# Editing an antibody against a Rubrivirga FAS1 domain

An aspartate, flanked by an arginine and a proline, sits in a loop of our target, a FAS1 domain-containing protein from Rubrivirga. The binder is an antibody Fv. Every structure and binding outcome here comes from computation, not experiment.

Target: MTQPELSTLVAAVQRADLVSALNGPGPYTVFAPIDPAWTMDLGEIDDDQLADVLTYHVVEGDYRSTELTDGMTLETLNGEELTIQTLQNRDPMMKVDDADIVYADIESSNGRVHLINLVLDPTRGSGAQ

Starting design: VH: EVQLQQSGAELVRAGSSVKMSCKASGYTFTDPYMNWVKQRPGQGLEWIGYIDPEDGETKYNEKFKGKTTLTVDKSSSTAYMQLRSLTSEDSAVYFCARAMQPVSPGTMGYWGQGTTLTVSS VL: DIQMTQTTSSLSASLGDRVTISCRASQDILMRLNWYQQKPDGTVKLLIYYAALLHSGVPSRFSGSGSGTDYSLTISNLEQEDIATYFCQQRDDLPFTFGGGTKLEIK

Structure prediction before any mutation:
Amino acid sequence: MTQPELSTLVAAVQRADLVSALNGPGPYTVFAPIDPAWTMDLGEIDDDQLADVLTYHVVEGDYRSTELTDGMTLETLNGEELTIQTLQNRDPMMKVDDADIVYADIESSNGRVHLINLVLDPTRGSGAQ
Amino acid sequence: EVQLQQSGAELVRAGSSVKMSCKASGYTFTDPYMNWVKQRPGQGLEWIGYIDPEDGETKYNEKFKGKTTLTVDKSSSTAYMQLRSLTSEDSAVYFCARAMQPVSPGTMGYWGQGTTLTVSS
Amino acid sequence: DIQMTQTTSSLSASLGDRVTISCRASQDILMRLNWYQQKPDGTVKLLIYYAALLHSGVPSRFSGSGSGTDYSLTISNLEQEDIATYFCQQRDDLPFTFGGGTKLEIK
């Protein structure tokens, strides 16, 4: 990951010891929060909690934005599922869970990155859906 | 290289109609939406609407419904805007503006040079 | 409709200055805001999308910030080519709407 707008994500991946896992053969699709998306205090969560959050942003497979359809679910490395929405009545934009995809289809050697505006919460569905 | 080439300046009489064009090149025409924007001095910029070139589906700013028709010709990679029942209020520069990506219709990443419309009484 | 307000309609600054242009939305637009530059010859370019992200090819002296209803565009180390009018635009809800523009002149 060489995007300067992802410096917080890169630091979080390093802290959670996920660099080797995410540099594997893939392919992986990463929903990558941009730096302004990080509203949480990372000092308040431990490394295991951070790893649970980060692995919720990663899906096995190479998913182009054109392959993401409304209502589609994707199982993450965390084991929980993401939901894709394509909203048509307010803002015709693609979302993953509650996050906007602000820039799509950044290619990497082992997958694809979609930039998002919020850090995804793996616990959002644990009784709140 | 993405290029949007708009048709030339128009001088038309009030009450008539005009159809202006926006010819696209350097990308897959049917993937991103095409927006249209009006600019009058003192009025700033106004979004007119957009069209999905794949299926021709449109959304219009309510201020321009009834005034404006957006269409595309896929075979020539050209978007069109027709304005009808012209008045002096329609005198402006009109831009076509392509979405930056298909997922971001309202982020106008590439703009044509503008077409100046002058409506005479 | 979401109103976008740029209270400063024109602004003068010197070469090398740091300039900040403000934009206010009538409601929280969740950082769904773009900045455009219109040169004196009428050409328009996207500078910033999603409040803070630089569009491809835009010089790094341009930056964007803000959240909620209040946003700004900053130009560091002002250059002659930066003579232009700058517009903010929300893309939170239809119709998409623009601020009134801020014309930047260099002394």

Numbering is sequential along each chain, not a standard antibody scheme. Binder residues are marked heavy or light.

That aspartate, target D91, starts out in a salt bridge with light R91. Nearby, heavy CDR-H3 reaches a target strand at Y103 and A104.

## 1. Light R32N/Y50F/L53P

Q: Light R32 pairs with target D100, light Y50 hydrogen-bonds to target D100 and N117, and light L53 touches target E5 and I34. Is light R32N/Y50F/L53P predicted to bind more strongly?

A: No, it appears to bind more weakly. The antibody shifts, light N32 only grazes the target, light F50 keeps contact without hydrogen bonds, and light P53 has no stable partner. Any of these losses could be responsible.

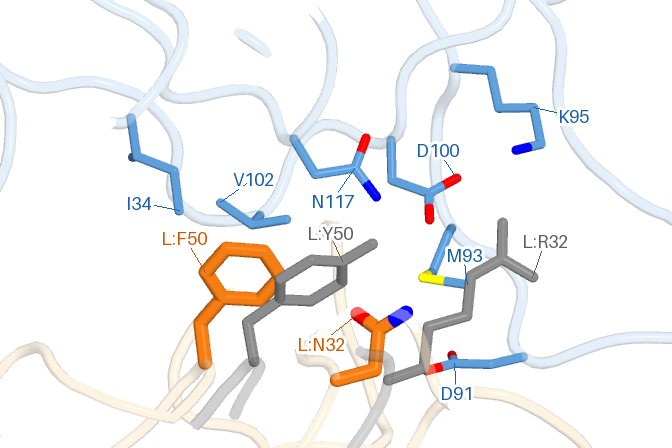
Light Y50F and R32N near target D100, V102 and N117, with old side chains gray, new ones orange and target residues blue. Here and below, any dashes link polar atoms that lie close in one sampled model; the description keeps to bonds found in a majority of the models.

## 2. Heavy Q101W

Q: Heavy Q101 rests against target Y103 and A104 and hydrogen-bonds to the latter's backbone. What's the likely effect of heavy Q101W?

A: Likely a large loss in binding. Tryptophan reaches target S65 and I101, but the hydrogen bond disappears and the antibody moves. This spot seems to suit a slim polar side chain better than a bulky ring.

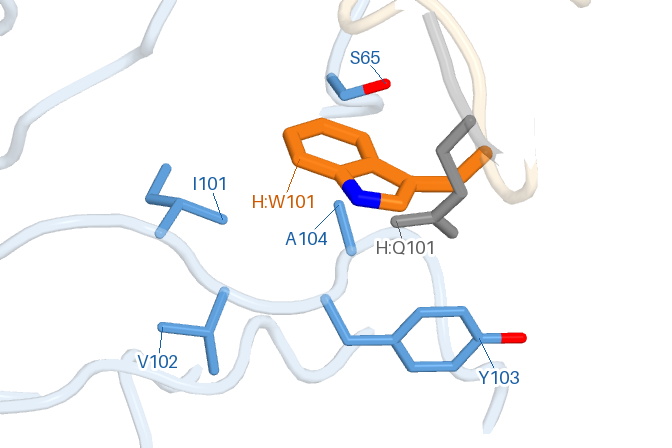
Heavy Q101W beside target S65, I101, Y103 and A104.

## 3. Heavy S104L

Q: Heavy S104 only brushes target I101 and V102. How does heavy S104L change predicted affinity?

A: It probably raises it, and the edit is kept. Leucine nestles against target D91, P92 and V102, plausibly covering nonpolar surface that serine cannot. The antibody also resettles, with heavy V103 gaining a backbone hydrogen bond to target M93.

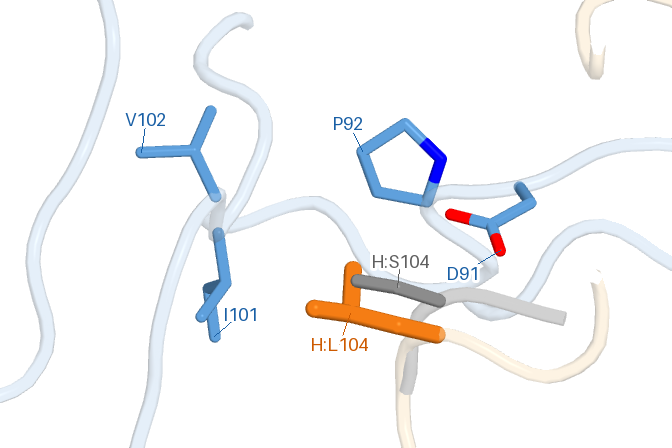
Heavy S104L among target D91, P92, I101 and V102.

## 4. Heavy P105R

Q: Heavy P105 lies against target D91 and M93. Is heavy P105R predicted to bind worse than the best design so far?

A: Yes, worse. Arginine touches target D91 and P92 without forming a salt bridge. The binding position changes, and heavy V103 loses its backbone bond to target M93. Proline's rigidity may help hold CDR-H3 in shape.

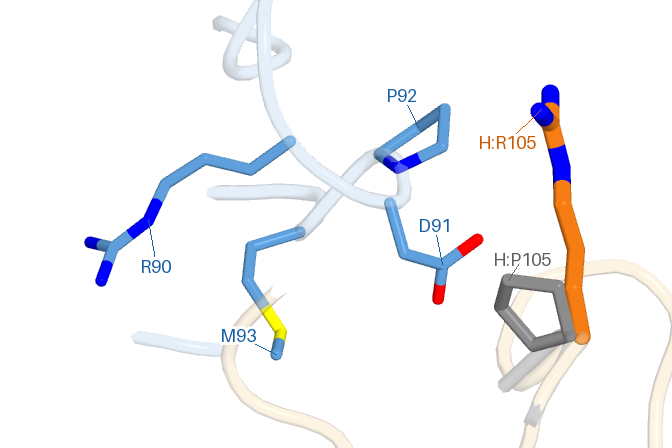
Heavy P105R near target D91, P92 and M93.

## 5. Light R32S

Q: Light R32 pairs with target D100 and touches target P92, but sits close to the like-charged target R90. Is light R32S predicted to bind more strongly?

A: No, it appears comparable and is not kept. Serine hydrogen-bonds to the target D91 backbone, while light D92 pairs with target R90. These gains, and the relief from repulsion, may offset the lost salt bridge.

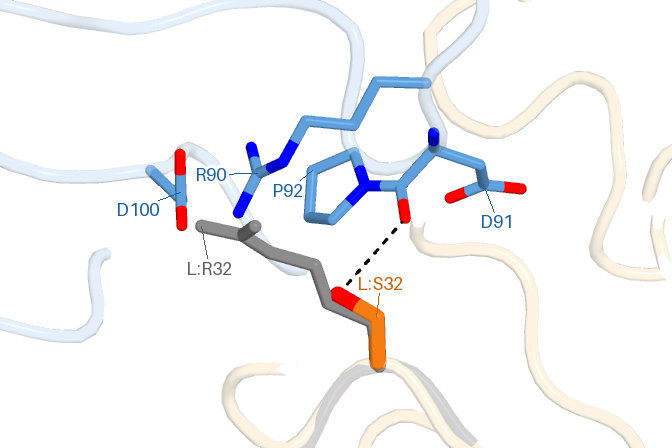
Light R32S with target R90, D91, P92 and D100.

## 6. Heavy P102E/P105G and light Y49E

Q: Heavy P102 touches target T66, heavy P105 meets target D91 and M93, and light Y49 meets target Y103. What's the likely effect of heavy P102E/P105G with light Y49E?

A: Likely a large loss in binding. Light E49 still reaches target Y103, but both new heavy residues make only faint contact, and heavy T107 loses its hydrogen bonds to target D91. Removing the prolines may loosen CDR-H3, though the glutamates could also contribute.

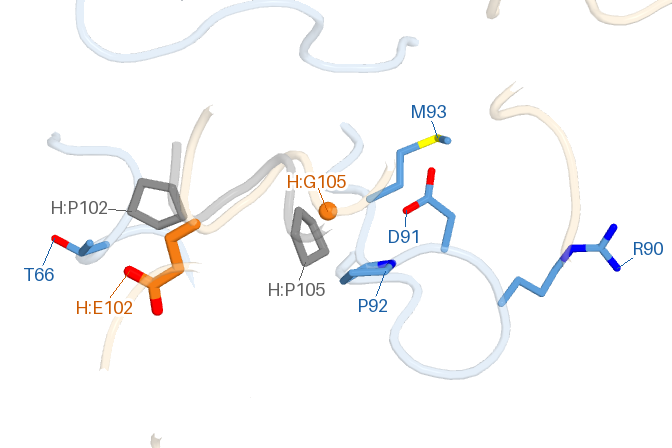
Heavy P105G and P102E near target T66, D91, P92 and M93.

## 7. Light R91T

Q: Light R91 holds target D91 through a salt bridge and hydrogen bonds to its backbone. How does light R91T change predicted affinity?

A: It probably raises it, so the edit carries forward. Threonine gives up the salt bridge but keeps the hydrogen bonds, and light Y50 regains a hydrogen bond to target D100. Arginine's bulky tip may fit awkwardly here.

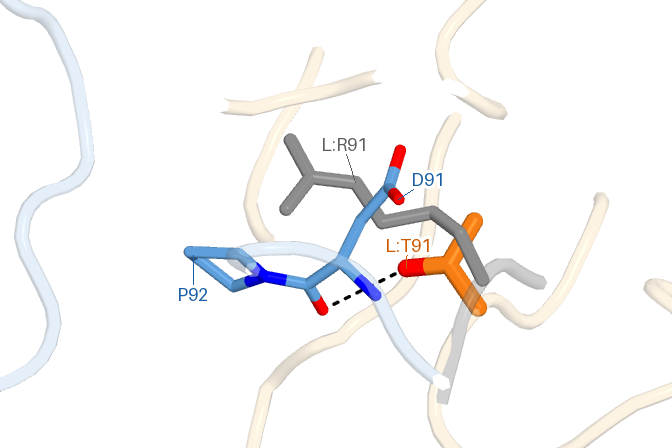
Light R91T beside target D91 and P92.

## 8. Heavy Q101E/V103P and light R32G

Q: Heavy Q101 and V103 bond to the target backbone at A104 and M93 respectively, and light R32 pairs with target D100. Is heavy Q101E/V103P with light R32G predicted to bind worse than the best design so far?

A: Yes, far worse. Heavy E101 loses its hold on the strand and puts negative charge near target D105. Heavy P103 keeps the backbone bond, while light G32 makes almost no contact. Repulsion is a plausible cause, but no edit is isolated.

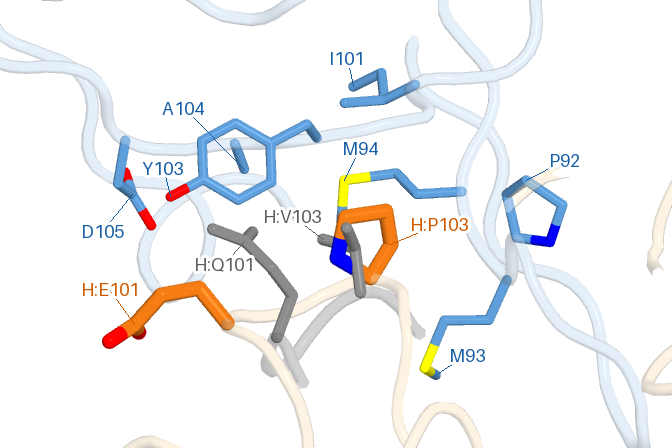
Heavy V103P and Q101E near target M93, M94, A104 and D105.

## 9. Light R32S with light T91

Q: With light T91 in place, light R32 touches target R90, D91 and P92 and still pairs with target D100. Is light R32S predicted to bind more strongly in this setting?

A: No, it appears comparable, and arginine stays. Serine hydrogen-bonds to target R90 and the target D91 backbone, and light D92 again pairs with target R90. The polar contacts seem to trade evenly.

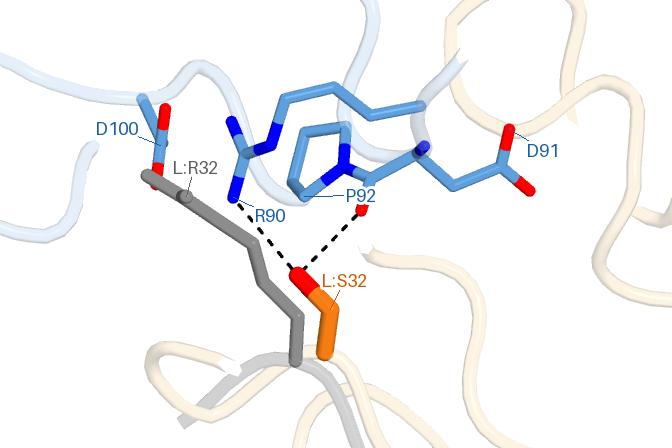
Light R32S among target R90, D91, P92 and D100.

## 10. Light L54P

Q: Light L54, in CDR-L2, has no lasting contact with the target. What's the likely effect of light L54P?

A: Likely no real change in binding, and it is not adopted. Proline just skims target T2, probably too peripheral a contact to matter.

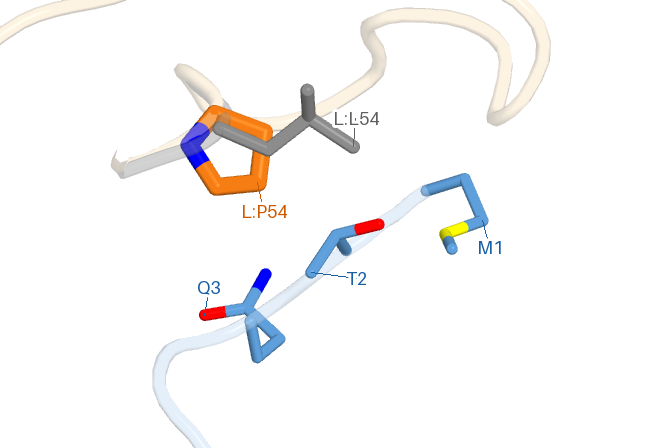
Light L54P near target M1, T2 and Q3.

## 11. Heavy Q101N and light L30G/T91K

Q: Heavy Q101 holds target Y103 and A104, light L30 has no stable partner, and light T91 bonds to the target D91 backbone. How does heavy Q101N with light L30G/T91K change predicted affinity?

A: It probably raises it, and all three edits are kept. The shorter heavy N101 preserves glutamine's contacts, while heavy V103 picks up target M94 and I101. Light K91 restores a salt bridge to target D91, and light G30 stays clear of the target. This candidate cannot tell us which edit helps.

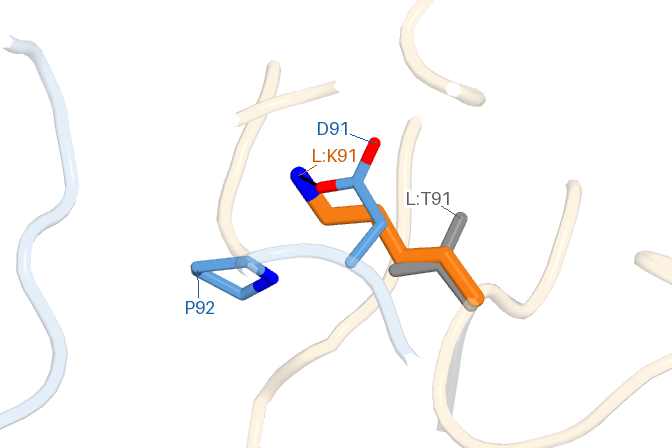
Light T91K beside target D91 and P92.

## 12. Heavy G106R and light Y49L/Y50F

Q: The heavy G106 backbone bonds to target D91, light Y49 grazes target Y103, and light Y50 hydrogen-bonds to target D100 and N117. Is heavy G106R with light Y49L/Y50F predicted to bind worse than the best design so far?

A: Yes, far worse. Heavy R106 adds bonds to the target backbone at Q88 and R90, and light L49 meets target Y103. However, light F50 lacks tyrosine's hydrogen bonds, and heavy N101 loses its bond to target A104. These losses may outweigh the gains, though the blame cannot be divided.

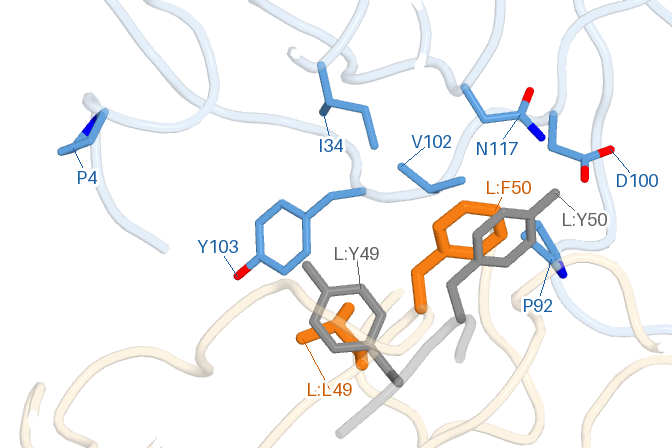
Light Y50F and Y49L near target D100, V102, Y103 and N117.

## 13. Light R32V/K91G/L94E

Q: Light R32 and K91 form salt bridges with target D100 and D91 respectively, while light L94 contacts target N89. Is light R32V/K91G/L94E predicted to bind more strongly?

A: No, it appears to bind more weakly. Light V32 touches only target P92, light G91 retains just a backbone bond, and light E94 keeps leucine's contacts. Both salt bridges have proved replaceable, so the trouble may be that valine and glycine offer no polar side chain in return.

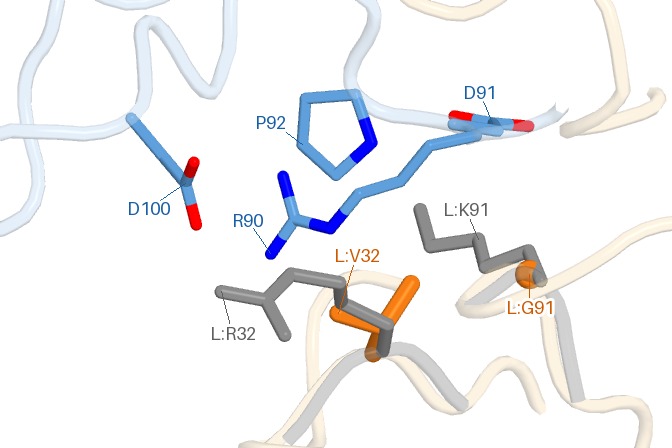
Light R32V and K91G near target R90, D91, P92 and D100.

## 14. Light K91T

Q: Light K91 meets target D91 through a backbone hydrogen bond and a salt bridge. What's the likely effect of light K91T?

A: Likely no real change in binding, so lysine stays. Threonine swaps the salt bridge for another bond to the target D91 backbone. This suggests that candidate 11 owes its gain more to heavy Q101N, light L30G or both.

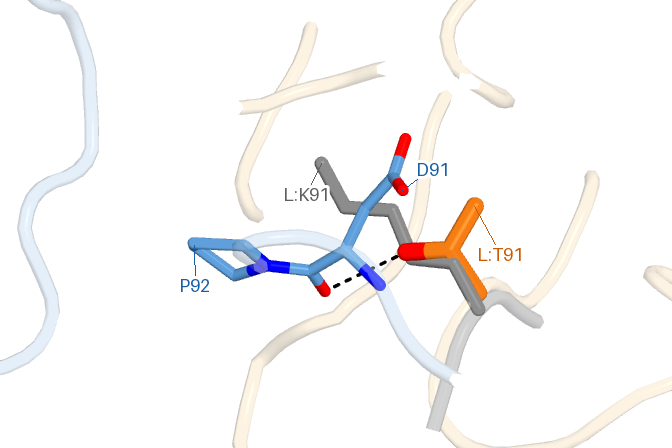
Light K91T next to target D91 and P92.

## The best design

Candidate 11 is the overall best, carrying heavy Q101N/S104L and light L30G/R91K. It is predicted to bind far better than the start, with a confidently modelled interface.

Final design: VH: EVQLQQSGAELVRAGSSVKMSCKASGYTFTDPYMNWVKQRPGQGLEWIGYIDPEDGETKYNEKFKGKTTLTVDKSSSTAYMQLRSLTSEDSAVYFCARAMNPVLPGTMGYWGQGTTLTVSS VL: DIQMTQTTSSLSASLGDRVTISCRASQDIGMRLNWYQQKPDGTVKLLIYYAALLHSGVPSRFSGSGSGTDYSLTISNLEQEDIATYFCQQKDDLPFTFGGGTKLEIK

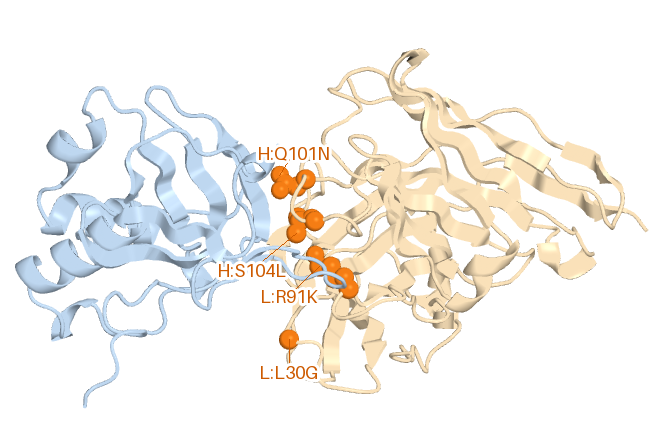
The final complex, with the target pale blue, the binder pale orange and side chains that differ from the start as orange spheres.

## What this target wants

The predictions favor surrounding target D91, with hydrogen bonds from heavy G106, heavy T107 and light position 91. At that last position, lysine and threonine do about equally well, and threonine beats arginine.

They also favor nonpolar side chains in CDR-H3: leucine at heavy 104 against target P92 and V102, and proline at heavy 105. Heavy V103 adds a backbone bond to target M93, and a neutral amide at heavy 101 bonds to the target A104 backbone. Light 32 accepts arginine or serine.

The models argue against tryptophan at heavy 101 and arginine at heavy 105. More tentatively, since these edits appear only in combinations, they disfavor negative charge near target D105, replacing both CDR-H3 prolines, and removing the light Y50 hydroxyl that reaches target D100 and N117.